A phenylalanine on a loop of the ribosomal-protein-alanine N-acetyltransferase from Lactobacillaceae stood at the heart of this site, with a proline and a tyrosine close by. Against it lay a 74-residue minibinder. All structures and binding effects described here were inferred by computation, and none was observed experimentally.

Target sequence: MGMVTVTTRNEQLELRPFTLVDTEDYYDLVRDPSIAASAGFTPAHSLVEAEFLLKQQAKLPQIFAIELTAIHRVIGSVGLYERMTNTGEPATLEMDLGYMLNARYWGRGIMTAAVARILRYGFETLHLRRITASCLANNPASKRILEHANFRQYDAVRHPDYAPFGAGQTELFFDCVELNL

Starting binder: GNKLRVRVFPKGDRIKIMIEEYRPPKSFIFSYDPDKDVEKVIKEILAYLVPSWSPEDIEFERGPDYYDVTLEEK

Backbone model:
Amino acid sequence: MGMVTVTTRNEQLELRPFTLVDTEDYYDLVRDPSIAASAGFTPAHSLVEAEFLLKQQAKLPQIFAIELTAIHRVIGSVGLYERMTNTGEPATLEMDLGYMLNARYWGRGIMTAAVARILRYGFETLHLRRITASCLANNPASKRILEHANFRQYDAVRHPDYAPFGAGQTELFFDCVELNL
Amino acid sequence: GNKLRVRVFPKGDRIKIMIEEYRPPKSFIFSYDPDKDVEKVIKEILAYLVPSWSPEDIEFERGPDYYDVTLEEK
Repeated sequence: MGMVTVTTRNEQLELRPFTLVDTEDYYDLVRDPSIAASAGFTPAHSLVEAEFLLKQQAKLPQIFAIELTAIHRVIGSVGLYERMTNTGEPATLEMDLGYMLNARYWGRGIMTAAVARILRYGFETLHLRRITASCLANNPASKRILEHANFRQYDAVRHPDYAPFGAGQTELFFDCVELNL
Repeated sequence: GNKLRVRVFPKGDRIKIMIEEYRPPKSFIFSYDPDKDVEKVIKEILAYLVPSWSPEDIEFERGPDYYDVTLEEK
């Protein structure tokens, strides 16, 4: 998927591959402890570390920058990640949805619109049979995004108190097998 | 102390990491240059991914197509 335009009520977005010119905006995303906690990663501590992470993301084929057209800045990320079985093999025609949005832009329908577009890509272009996603139980905004996009919760798991991500918290697991018609 | 069990699959130009303490195991995928020292790459990734769990003297247990790594919390 190259560049695509997504429109909300008040915003025009472009979903496009990351490039290294996005490093400063990407650092603003991945340095934010609240975004890191919600998405389950360790916050980046420097621009150099953010550039390393961005290079990794830019090599993945289904991971896209969310550019806010009005200011020509990347404000988020949305994509489909390989889903792994318990034996480490890729799941056939199934992928995991992952996303993050700069907190300044929450509450504007931006991620809802971006997720809807990526689901169309996953089902219509990649011919996926199932897209999974998860969020922590204490993240009701993410839960609402997933439910609006026709995801169904199928499990909830409390993590060990020593887990490096989401320690002692409950993670909710969702899947979607078709677009909301 | 607590231990973190990690299984790592270097596959072509990708390296797949599973943290086995989660149900289901929590997985991460990184780009990997297969010409690089795989154990050094694993240490660098784990130092980033789980910095409180990555002591300098990580011991690897090699399987047929994966590595098992056990980390201790510091």

In the starting model, binder Y22 lay against target H159, A163, P164 and F165, and hydrogen-bonded to the F165 backbone. Binder K26, F28, L49 and V50 also gathered around F165, while the binder's strands reached the target loop from E82 to E89. Each variant was built on the reference, the best design up to that point, and compared with it.

The run began with E to R at position 21, where the binder's loop glutamate rested against target Y162. This was predicted to be strongly deleterious. The arginine only grazed Y162, and although binder S31 gained a hydrogen bond to target Q56, binder F30 and V50 lost their contacts with Q56 and F165. The longer, oppositely charged side chain probably suited this spot poorly.

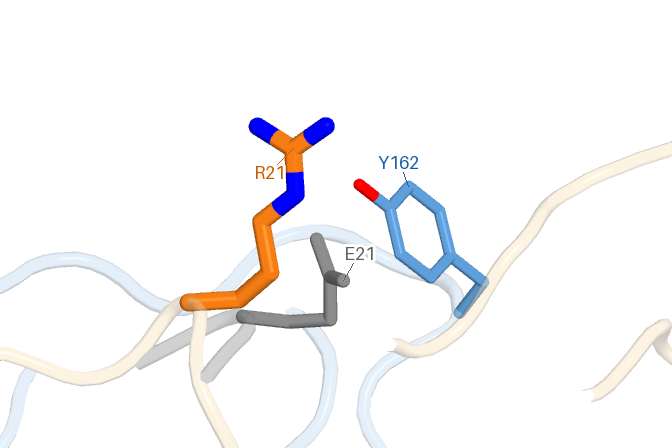
E to R at position 21 beside target Y162, with the old side chain gray, the new one orange and target residues blue. In every panel, a dashed line is a polar contact in that particular model; the text goes by what most predictions agree on, which may be fewer bonds.

Binder N2, another loop residue touching target Y162, was changed from N to D. Computed binding went down. The aspartate kept the contact, while binder K26 left target F165 for a salt bridge with E171. The added charge may have been unwelcome, but the contacts gave no clear explanation.

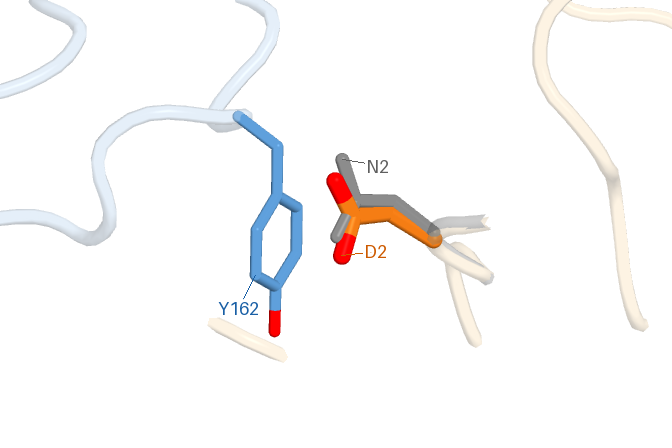
N to D at position 2, with target Y162.

K to F at position 26 replaced the third-strand lysine lying against target F165. The variant scored below the reference. The new ring reached target G40 as well as F165, but binder L49 lost its hold on F165, suggesting that the ring competed with an existing contact.

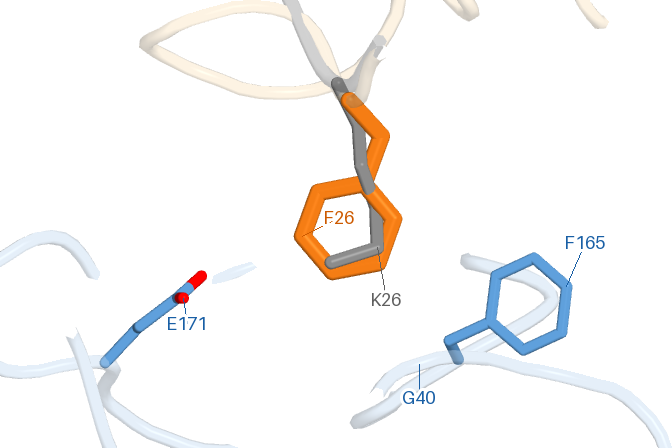
K to F at position 26, with target G40, F165 and E171.

In the binder's first helix, Y48 hydrogen-bonded to the backbone of target T42 and leaned on target E49 and L53. Y to R at position 48 was predicted to be beneficial, and this variant became the reference. The arginine gave up those contacts and settled against target F52. A guanidinium group can pair favorably with an aromatic ring, which may account for the gain.

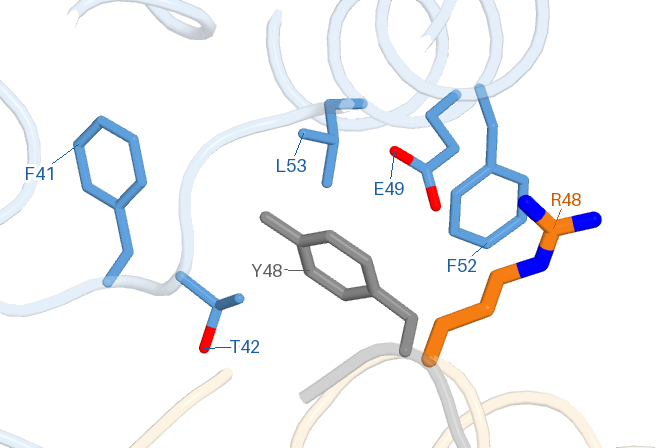
Y to R at position 48, with target F41, T42, E49, F52 and L53.

S to F at position 31 altered a third-strand serine that touched target K59 and hydrogen-bonded through its backbone to Q56. The variant was predicted to bind far more weakly. It could not be placed on the target with confidence, so no specific contact could be blamed.

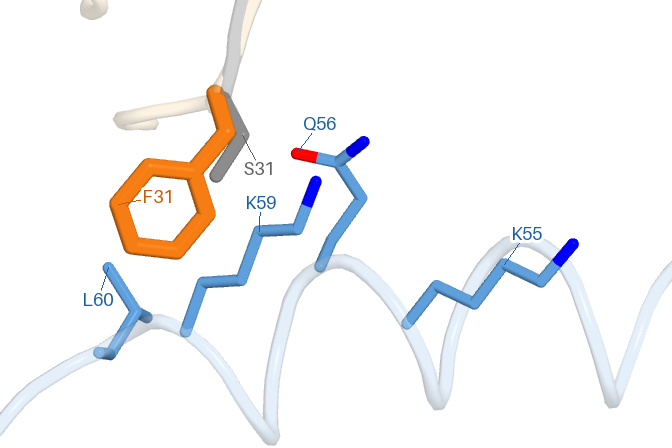
S to F at position 31, laid onto the earlier pose, with target K55, Q56, K59 and L60.

On the second strand, binder K16 formed a salt bridge with target E82, lay against M84 and hydrogen-bonded to the G88 backbone. With K to R at position 16, computed binding fell sharply. The binder shifted, the arginine paired with target E171 instead, and binder F30 lost target Q56. Positive charge alone was apparently insufficient, and lysine's slimmer tip may have fitted this loop better.

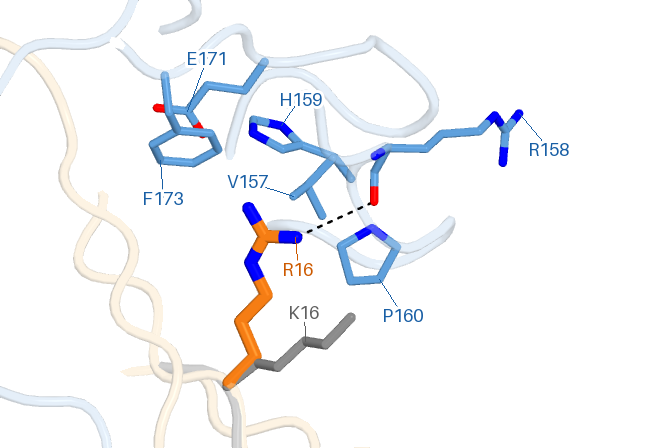
K to R at position 16, with the old binder laid onto the new pose near target V157 to P160, E171 and F173.

The reverse exchange, R to K at position 23, involved a binder loop residue that only brushed target V157 and F173. It was predicted to be damaging. The lysine's contacts were equally faint, and binder K11 slipped off target G88, which hardly explained the result.

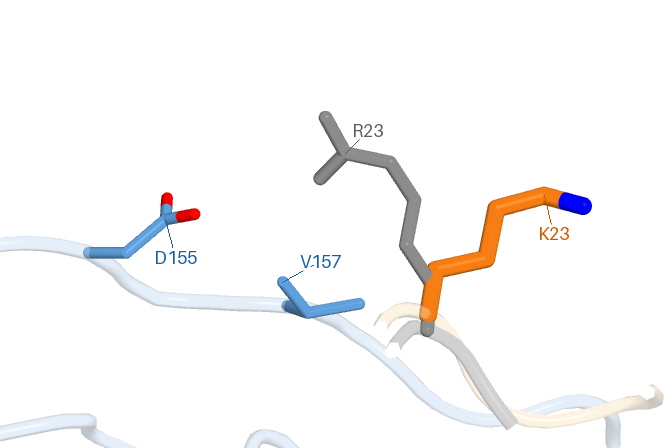
R to K at position 23, with target D155 and V157.

One variant combined R to Q at position 14, R to W at position 23 and L to T at position 49. Binder R14 had hydrogen-bonded to the backbone of target K59, R23 had skimmed V157 and F173, and L49 had rested on F165. The combination scored far below the reference. In a shifted pose, the glutamine found no stable partner, the tryptophan remained peripheral, and the threonine made a backbone hydrogen bond to target T42 but missed F165. Binder E21 also left target Y162. Lost hydrophobic packing may have contributed, though no substitution could be singled out.

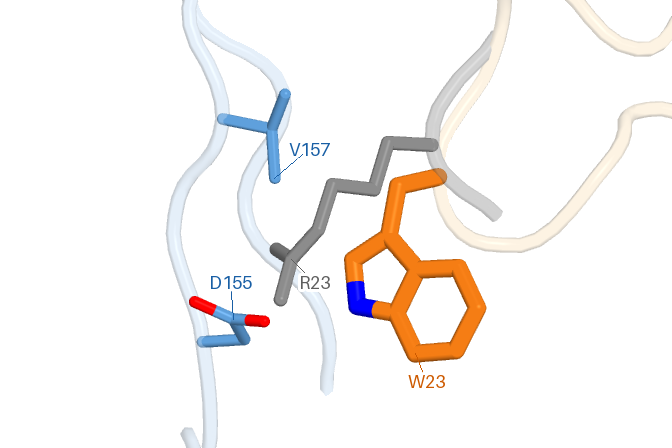
R to W at position 23, with target D155 and V157.

E to L at position 21 put a hydrophobic side chain in place of the glutamate beside target Y162. This was predicted to be highly damaging. The binder adopted a different pose, with the leucine against target F52 and Q56. Taken with the arginine result, this suggested that an acidic group here helped maintain the original arrangement.

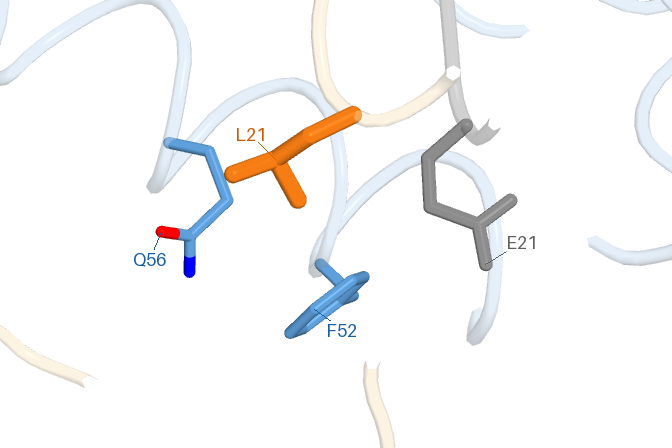
E to L at position 21, with the old binder laid onto the new pose near target F52 and Q56.

Binder P24 sat in a loop against target F173. After P to A at position 24, computed binding dropped steeply, and no reliable pose emerged. Proline both restricts the backbone and packs well on aromatic rings, so either property may have been missed.

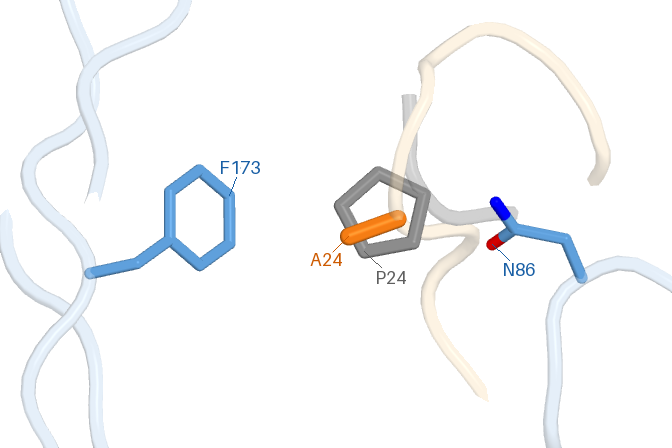
P to A at position 24, with target N86 and F173.

Y to R at position 22, P to D at position 24 and F to H at position 30 were tried together. The original residues contacted the target's F165 loop, F173 and Q56, respectively. The set was predicted to be severely deleterious, and the complex could not be modelled confidently. Three packing residues had become charged or polar at once, a plausible cause that left their individual shares unknown.

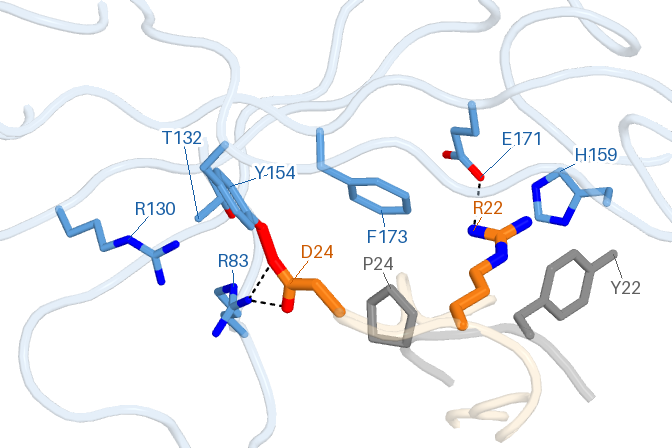
Y to R at position 22 and P to D at position 24, with nearby target residues including H159, E171 and F173.

R to K at position 14 changed the second-strand arginine that hydrogen-bonded to the backbone of target K59. The substitution was predicted to be neutral, and the reference stayed. The lysine made no lasting contact, so that hydrogen bond probably contributed little.

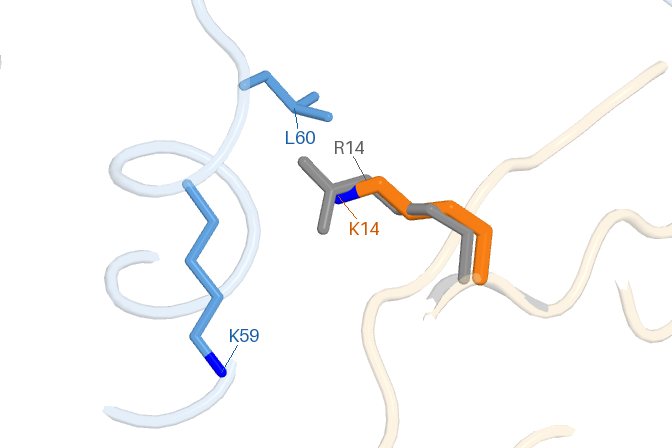
R to K at position 14, with target K59 and L60.

Binder E20, a loop residue with no persistent target contact, was changed from E to L. The variant scored above the reference and replaced it. The leucine also stayed clear of the target, and binder S31 lost its contact with target K59. The interface offered no explanation, though an effect on the binder's own loop or net charge was possible.

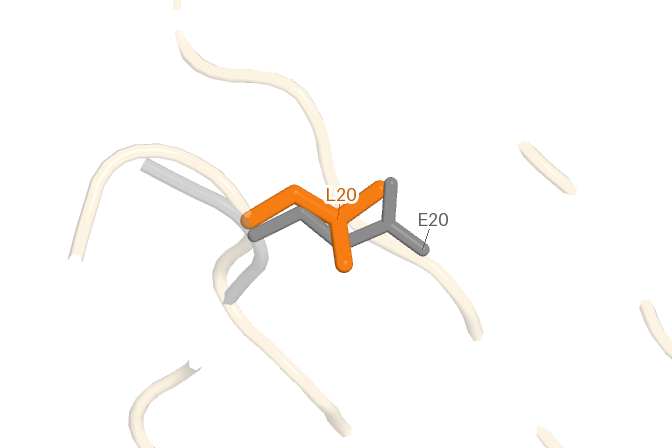
E to L at position 20, with no target residue close enough to be drawn.

R to V at position 23 was combined with R to V at position 48 and W to L at position 53. Binder R23 had been at the fringe of target V157 and F173, R48 against F52, and W53 against Y162. This variant was predicted to bind much more weakly. Binder V23 stayed marginal, V48 touched target F52 and L53, and the new leucine lost Y162. Added contacts from binder K26, F30 and S31 to target E171, F52 and K59, respectively, did not compensate. Shrinking three large side chains probably cost useful interactions, but their effects could not be separated.

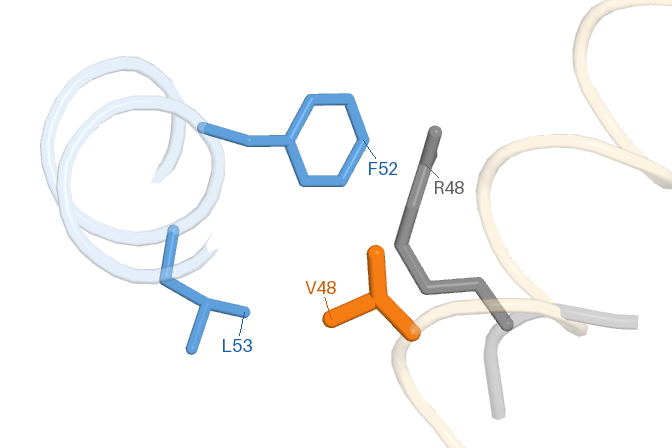
R to V at position 48, with target F52 and L53.

Another variant carried E to D at position 21, S to F at position 31 and P to V at position 55. In the reference, binder E21 touched and hydrogen-bonded to target Y162, S31 made its backbone hydrogen bond to Q56, and P55 had no regular partner. The trio was predicted to be advantageous and was carried forward. The aspartate preserved both interactions with Y162, the phenylalanine kept the backbone bond while covering target Q56, K59 and L60, and the valine stayed off the interface. Binder K26 traded target F165 for a salt bridge with E171. The ring's extra packing may have helped, but the same substitution had scored very poorly alone on an earlier reference. Its effect seemed to depend on context, and the gain belonged to the set.

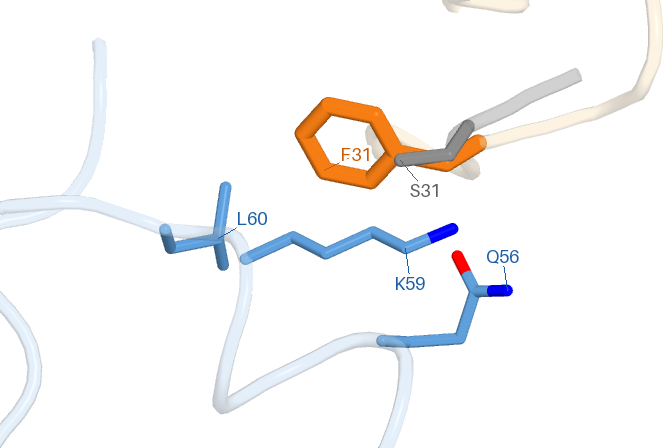
S to F at position 31, with target Q56, K59 and L60.

M to Q at position 18, K to L at position 26 and I to L at position 29 all fell on the binder's strands. Binder M18 had lain on target M84 and N86, K26 had paired with E171, and I29 had touched E82 and M84. Computed binding went down markedly. The pose moved, the glutamine barely reached target T85 and N86, and neither leucine held a contact. Binder F9 picked up target M84, while L49 lost F165. Disturbed packing around M84 and the missing salt bridge were both plausible causes.

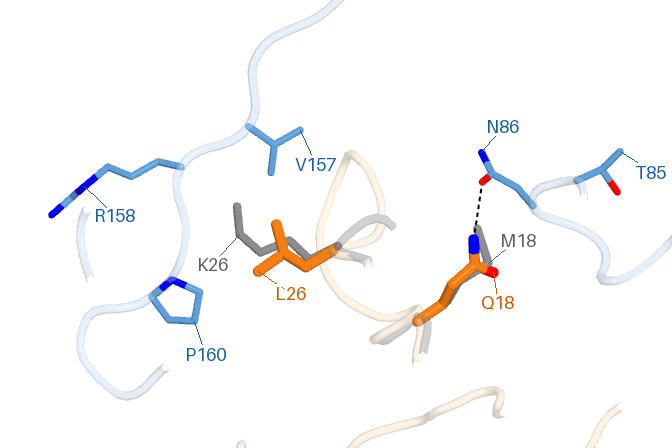
M to Q at position 18 and K to L at position 26, with the old binder laid onto the new pose near target T85, N86, V157, R158 and P160.

F to Y at position 31 added a hydroxyl to the ring covering target Q56, K59 and L60. It was predicted to be tolerated without a clear gain, so phenylalanine stayed. The tyrosine retained the backbone bond to Q56 and the K59 contact, and added a hydrogen bond to the K59 backbone. This may have offset its lost packing on Q56 and L60.

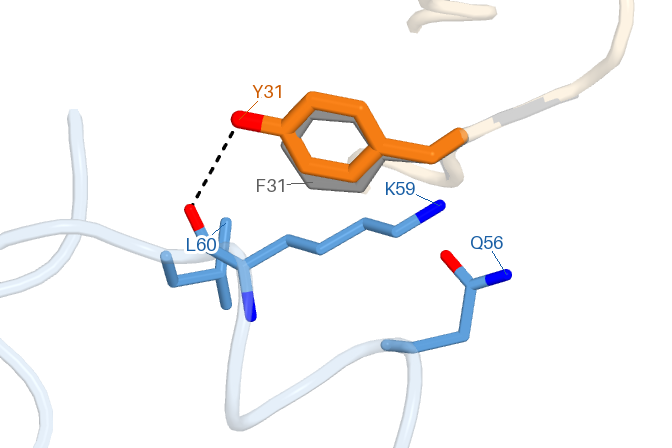
F to Y at position 31, with target Q56, K59 and L60.

The best design overall therefore carried L20, D21, F31, R48 and V55. It scored far above the starting binder, and its interface was modelled with confidence.

Final binder: GNKLRVRVFPKGDRIKIMILDYRPPKSFIFFYDPDKDVEKVIKEILARLVPSWSVEDIEFERGPDYYDVTLEEK

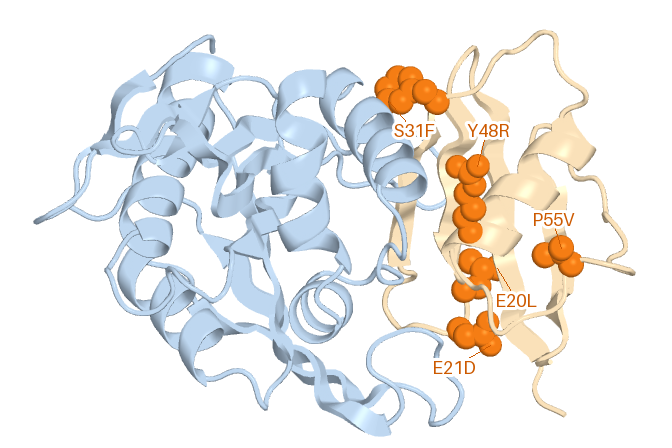
The final complex, with the target pale blue, the binder pale orange and side chains that differ from the start as orange spheres.

Against this target, the predictions favor aromatic and aliphatic side chains around its P164 and F165, supplied by binder L4, Y22, F28, L49 and V50, although these were never changed singly. Beside target Y162, they favor an acidic residue at binder position 21, with N2 and W53 retained. They also favor proline at 24 against target F173, arginine at 48 against F52, and lysine at 16 against E82, with binder M18 and I29 covering target M84. An aromatic ring at 31 suited the target's Q56 to L60 patch only in the later background. Arginine at 23 and leucine at 20 were preferred for reasons the contacts did not reveal. The predictions argue against arginine or leucine at 21, arginine at 16, aspartate at 2, alanine at 24, phenylalanine at 26, and changing several packing residues at once for smaller or more polar ones.